User: The target is a response regulator from Longitalea, possibly just one domain of it. The site mixes acidic side chains with a small hydrophobic patch and some lysines. How can a minibinder cover the patch without stranding nearby charges?

Target: MKHIFLLADDDADDRELFCEALETVDSSITCYCADNGRTVLQMLDSKQPSEYPKLIFLDINMPVMNGWECLIQLKSHKAYRHIPVFIYTTSSHQREANIAFDLGADCFFTKPANYNELKSILQLIANNMEGDFLKAISHFDNIKSR

Starting binder: MTFLEELDQELRSLLEEYGPEEAIKKMRKLKEQLEKYGRELLKAGEDREEVKKIVRKGKYKIEQIEDEASQ

Model: It has to match both shape and charge, here mostly with its third helix. The structures are computed, and every verdict on binding is a prediction from a modeled interface, not a measurement.

User: The starting binder is the current lead. Its Arg56 pairs with target Asp14 and rests against Lys111, while its Glu63 hydrogen-bonds to the backbone of target Tyr115 and Asn116. What do Arg56Tyr and Glu63Asp do?

Model: Predicted binding is much weaker, with no reliable placement of the binder. Losing the positive charge or shortening the acid could each be responsible.

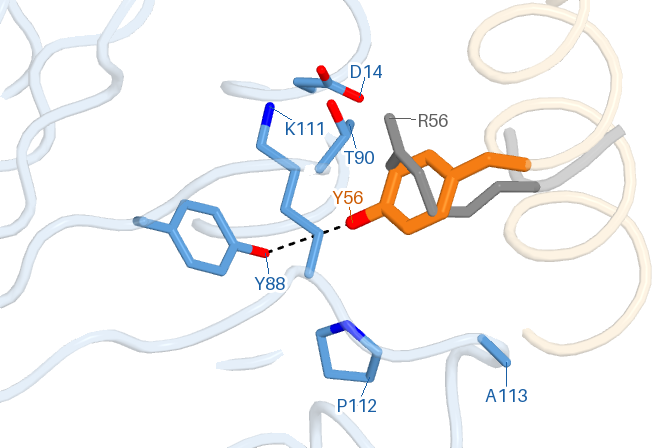
Arg56Tyr near target Asp14 and Lys111, with the old side chain gray, the new orange and target residues blue. Only one of the repeated predictions is pictured each time, with dashes for its possible hydrogen bonds; the discussion ignores those that don't recur across predictions.

User: Binder Lys57 forms salt bridges with target Asp11 and Asp13. What about Lys57Asn?

Model: It is expected to reduce affinity sharply, and the pose becomes uncertain. Short, neutral asparagine probably cannot satisfy neighboring carboxylates as lysine does.

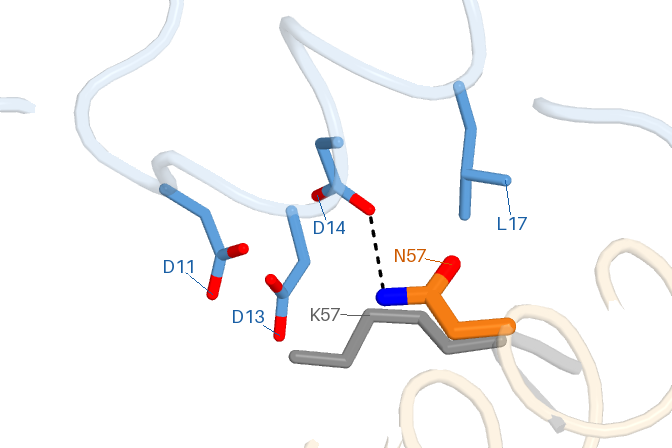
Lys57Asn beside target Asp11, Asp13 and Asp14.

User: Suppose Arg56Lys changes the partner of target Asp14, and Glu68Ala alters a binder residue with no lasting contact?

Model: That design comes out far behind in the prediction, without a trustworthy pose. Charge alone may not replace arginine's broad guanidinium group, though Glu68Ala could contribute.

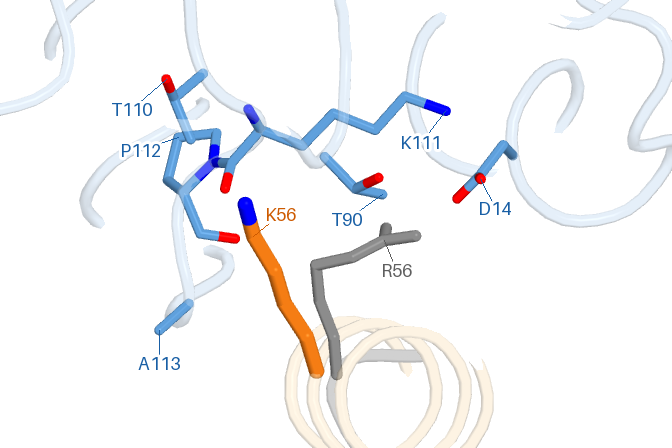
Arg56Lys laid onto the earlier pose, near target Asp14 and Lys111.

User: Binder Tyr60 covers target Leu17 and Tyr115 and hydrogen-bonds to the Pro112 backbone. Binder Asp67 pairs with target Lys119. How do Tyr60Phe and Asp67Glu fare?

Model: They are predicted to weaken binding greatly, leaving the geometry unresolved. The missing hydroxyl and the longer acid are both plausible causes.

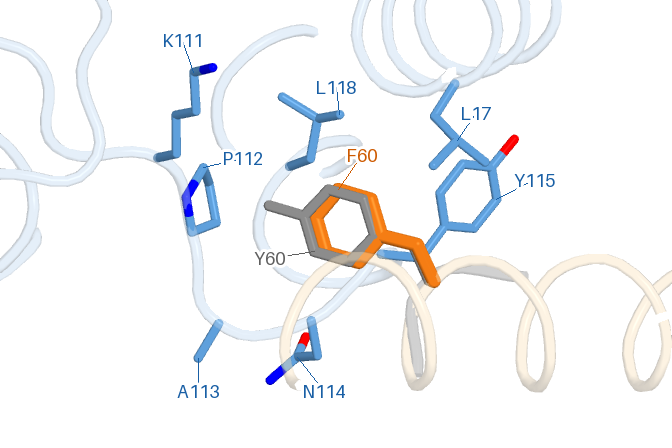
Tyr60Phe among target Leu17, Pro112 and Tyr115.

User: And Tyr60Val on that same patch, with Arg56Lys facing target Asp14?

Model: Predicted binding is again far weaker, with no dependable pose. Valine may leave the patch underfilled, but Arg56Lys also appears in another poor design.

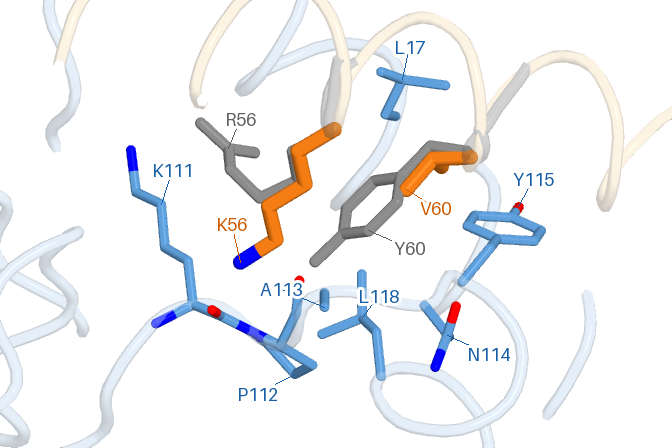
Tyr60Val and Arg56Lys laid onto the earlier pose, with target Leu17, Lys111 and Tyr115.

User: Binder Lys61 only grazes target Leu17. What does Lys61Arg do?

Model: It is expected to enhance affinity and joins the current lead. Arg61 forms salt bridges with target Glu16 and Glu20, and binder Leu4 gains contact with Leu17. Engaging both acids probably helps, although arginine need not be the only way.

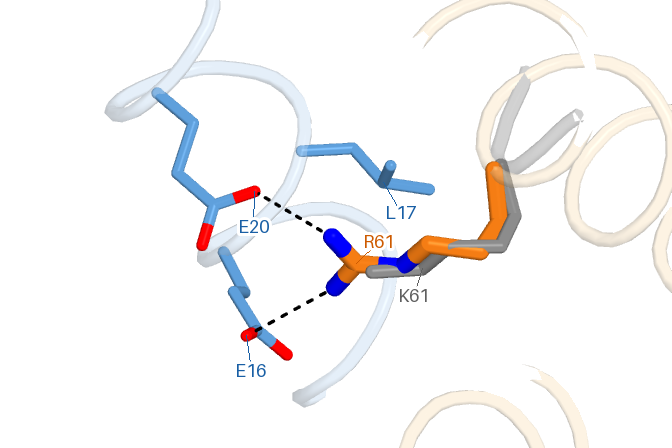
Lys61Arg with target Glu16, Leu17 and Glu20.

User: Binder Phe3 has no regular partner, and binder Glu49 now hydrogen-bonds to target Thr90. What about Phe3Thr with Glu49Val?

Model: The pair comes out behind in the prediction. Neither new residue holds a target contact. The lost hydrogen bond may matter, as may changes within the binder.

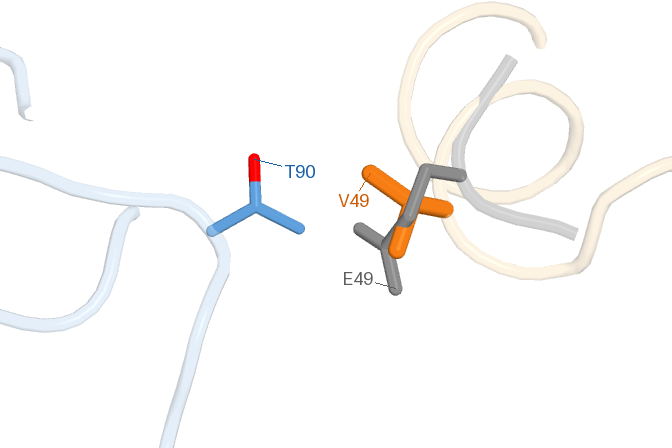
Glu49Val near target Thr90.

User: Binder Lys53 pairs with target Asp11, as Asp67 does with target Lys119. What follows from Lys53Leu and Asp67Ser?

Model: They are predicted to be very harmful, and no convincing pose emerges. Removing salt bridges at both ends of the site probably costs too much, though their shares are unknown.

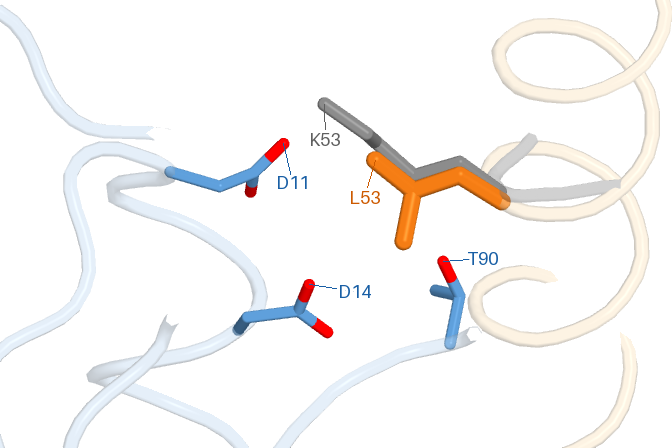
Lys53Leu laid onto the earlier pose, near target Asp11, Asp14 and Thr90.

User: Binder Glu5 has no stable contact, and binder Lys59 just brushes target Ala113 and Asn114. How about Glu5Gln with Lys59Arg?

Model: Predicted binding is stronger, so both enter the current lead. Arg59 lies against those loop residues and hydrogen-bonds to the Ala113 backbone. Gln5 finds no partner, but removing a negative charge may also help near an acidic surface.

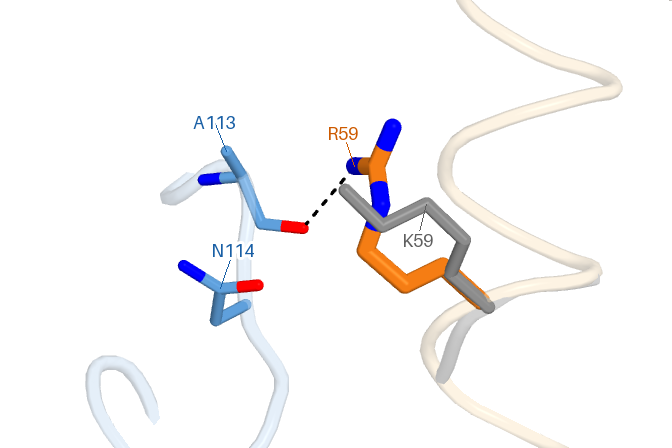
Lys59Arg beside target Ala113 and Asn114.

User: Binder Tyr60 still covers the patch, and binder Gln64 hydrogen-bonds to target Glu20 and Tyr115. What do Tyr60Ile and Gln64Met do?

Model: Together they are predicted to strengthen binding, and both carry forward. Ile60 touches target Leu17, Ala113, Asn114 and Tyr115, while Met64 meets Leu17, Glu20 and Tyr115. Their shared hydrophobic cover seems to outweigh the lost hydrogen bonds and the loss of binder Lys53's salt bridge.

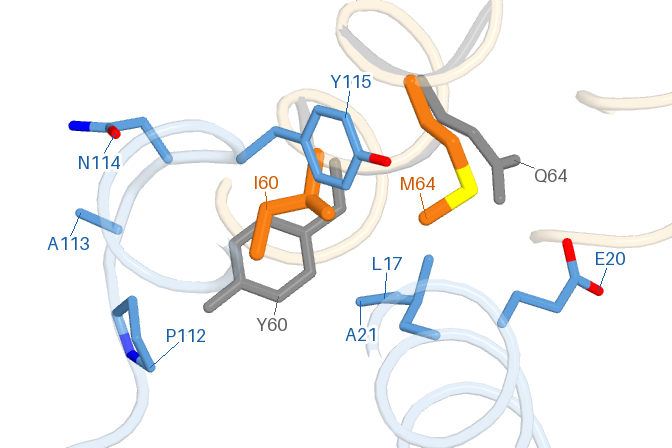
Tyr60Ile and Gln64Met around target Leu17, Glu20 and Tyr115.

User: With Ile60 on that patch and Glu63 bonded to the target's Tyr115 backbone, what about Ile60Ala and Glu63Asp?

Model: The design falls far behind in the prediction. Ala60 touches only target Leu17, and Asp63 rests on Tyr115 without the hydrogen bond. Binder Leu4 and Lys57 also lose some packing, suggesting that the shorter side chains loosen the wider fit.

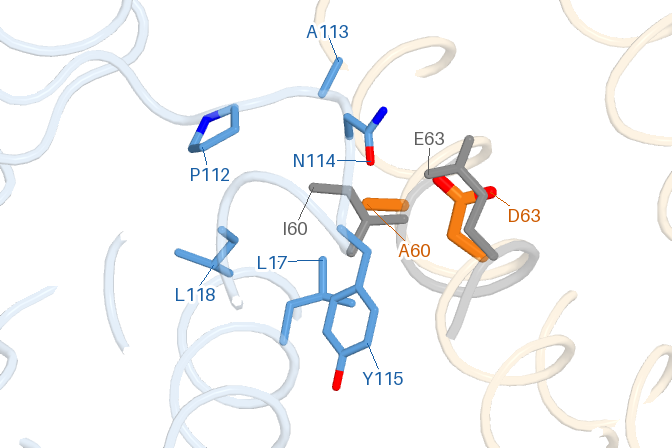
Ile60Ala and Glu63Asp near target Leu17, Asn114 and Tyr115.

User: Binder Thr2 now hydrogen-bonds to target Asp13. What does Thr2Val do?

Model: It is expected to reduce affinity. Val2 makes no lasting contact. Valine resembles threonine in shape, so the missing hydroxyl is the likely cause.

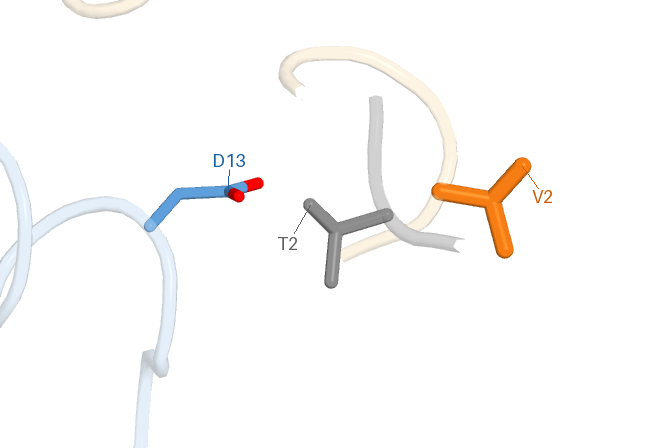
Thr2Val beside target Asp13.

User: Binder Leu4 touches target Asp13 and Leu17, and makes a backbone hydrogen bond with Asp13. What about Leu4Tyr?

Model: Predicted binding is much weaker. Tyr4 still touches Asp13 but loses the hydrogen bond and Leu17. Its bulky ring may keep the backbone from approaching closely.

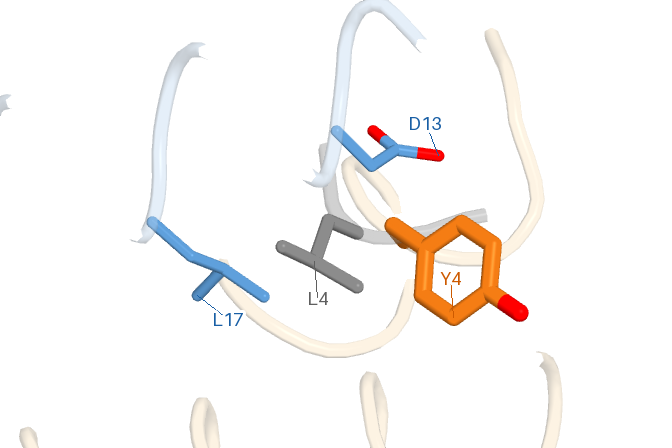
Leu4Tyr with target Asp13 and Leu17.

User: And Glu63Tyr, at the residue bonded to the target's Tyr115 backbone?

Model: It is predicted to be very harmful, with the binder's position left in doubt. A large ring probably cannot reproduce the carboxylate's hydrogen bond.

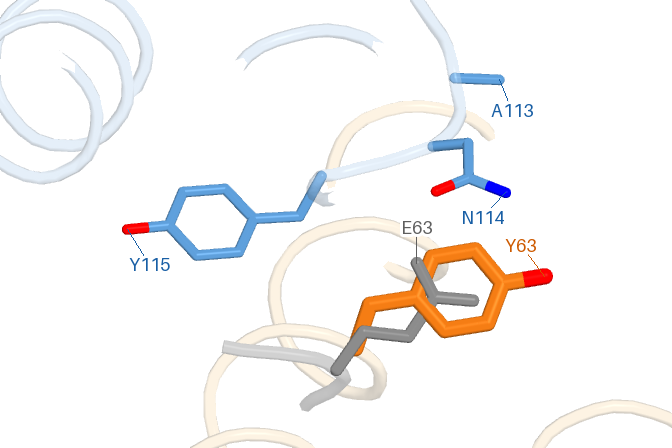
Glu63Tyr near target Ala113, Asn114 and Tyr115.

User: Binder Lys57 pairs with target Asp11 and Asp13, and binder Arg61 with Glu16 and Glu20. How do Lys57Leu and Arg61Ala fare?

Model: They are expected to reduce affinity greatly, and no credible pose remains. The acidic face loses both partners, which nonpolar side chains presumably cannot replace.

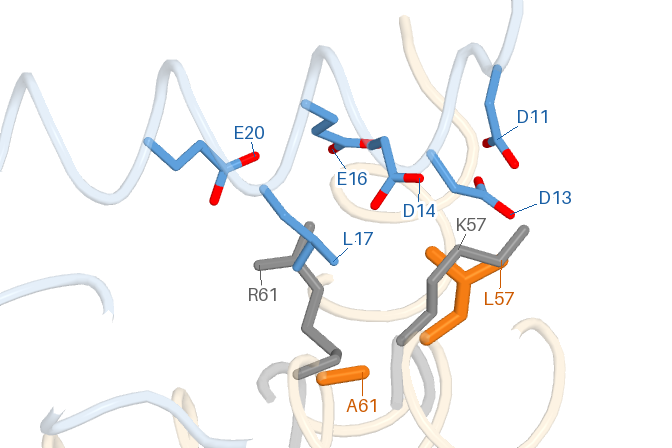
Lys57Leu and Arg61Ala laid onto the earlier pose, facing target Asp11, Asp13, Glu16 and Glu20.

User: What if Arg61Lys changes the partner of target Glu16 and Glu20, while Pro20Glu alters a binder residue off the interface?

Model: Predicted binding is about the same, and the current lead stays. Lys61 keeps both salt bridges and the Leu17 contact, and binder Glu20 finds no partner. In this setting either positive side chain seems adequate, although the starting lysine lacked those bridges.

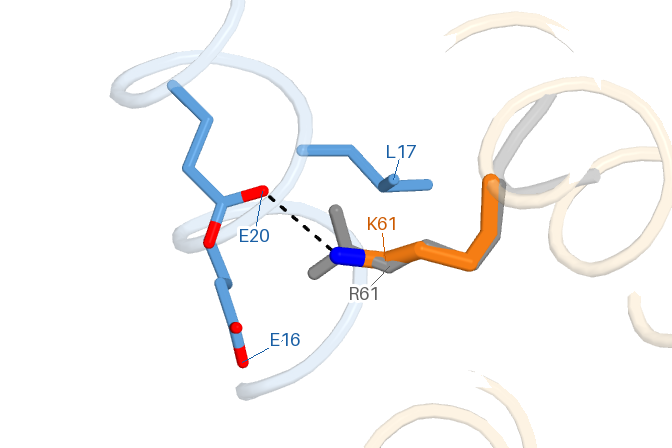
Arg61Lys with target Glu16, Leu17 and Glu20.

User: Binder Glu49 no longer holds a target contact. What about Glu49Gln?

Model: It is predicted to be harmless but brings no gain, so it is not kept. Gln49 also lacks a partner, suggesting that this charge matters little here.

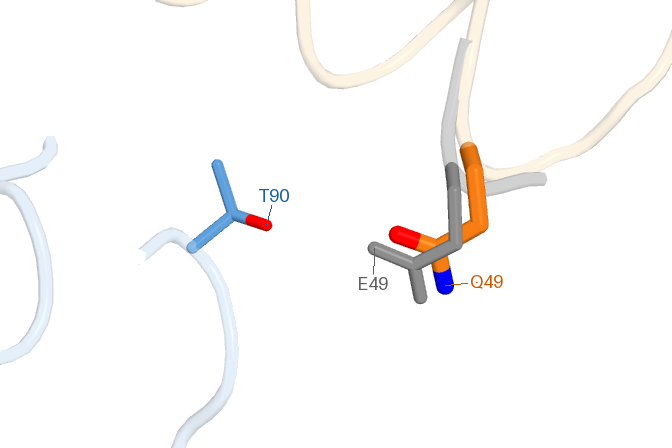
Glu49Gln near target Thr90.

User: What does Leu4Val do, at the residue touching target Asp13 and Leu17?

Model: It comes out ahead in the prediction and joins the current lead. Val4 gives up Leu17 but keeps the backbone hydrogen bond with Asp13. Binder Thr2 now also packs against Asp13, and binder Gln5 hydrogen-bonds to target Glu16. A smaller side chain may let the first helix settle closer.

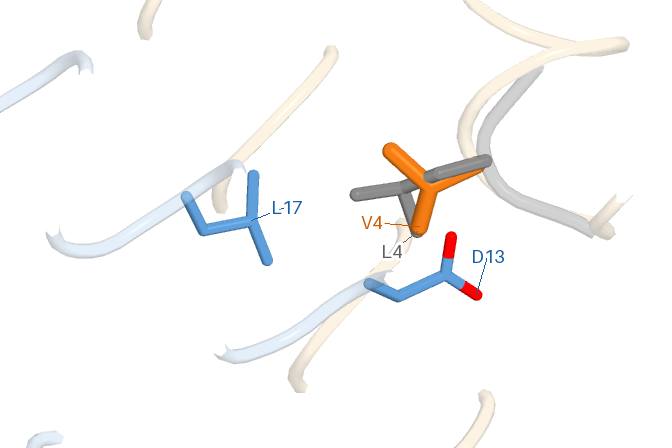
Leu4Val with target Asp13 and Leu17.

User: Which design is best overall?

Model: The one just formed, carrying Leu4Val, Glu5Gln, Lys59Arg, Tyr60Ile, Lys61Arg and Gln64Met. Its predicted binding is far stronger than the starting binder's, with a confidently modeled interface.

Final binder: MTFVQELDQELRSLLEEYGPEEAIKKMRKLKEQLEKYGRELLKAGEDREEVKKIVRKGRIRIEMIEDEASQ

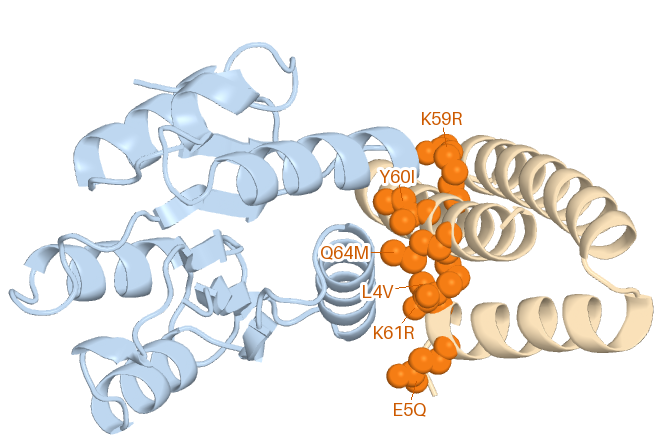
The final complex, with the target pale blue, the binder pale orange and mutated side chains as orange spheres.

User: So what does this target want from a binder?

Model: The predictions favor a hydrophobic center bordered by matched charges. Binder Ile60 and Met64, adopted together, cover target Leu17 and Tyr115. The acidic face suits positive side chains: Arg56 for target Asp14, Lys57 for Asp11 and Asp13, and arginine or lysine at 61 for Glu16 and Glu20.

Across the patch, binder Arg59 and Glu63 hydrogen-bond to the target's backbone, and binder Asp67 pairs with target Lys119. At the binder's amino terminus, the predictions favor a hydroxyl at 2 and a compact residue at 4, both meeting target Asp13, with Gln5 reaching Glu16.

They disfavor neutralizing 57 or placing tyrosine at 4 or 63. Replacing Arg56, shortening Glu63 and shrinking 60 to valine or alanine also look risky, though that evidence comes only from combined mutations.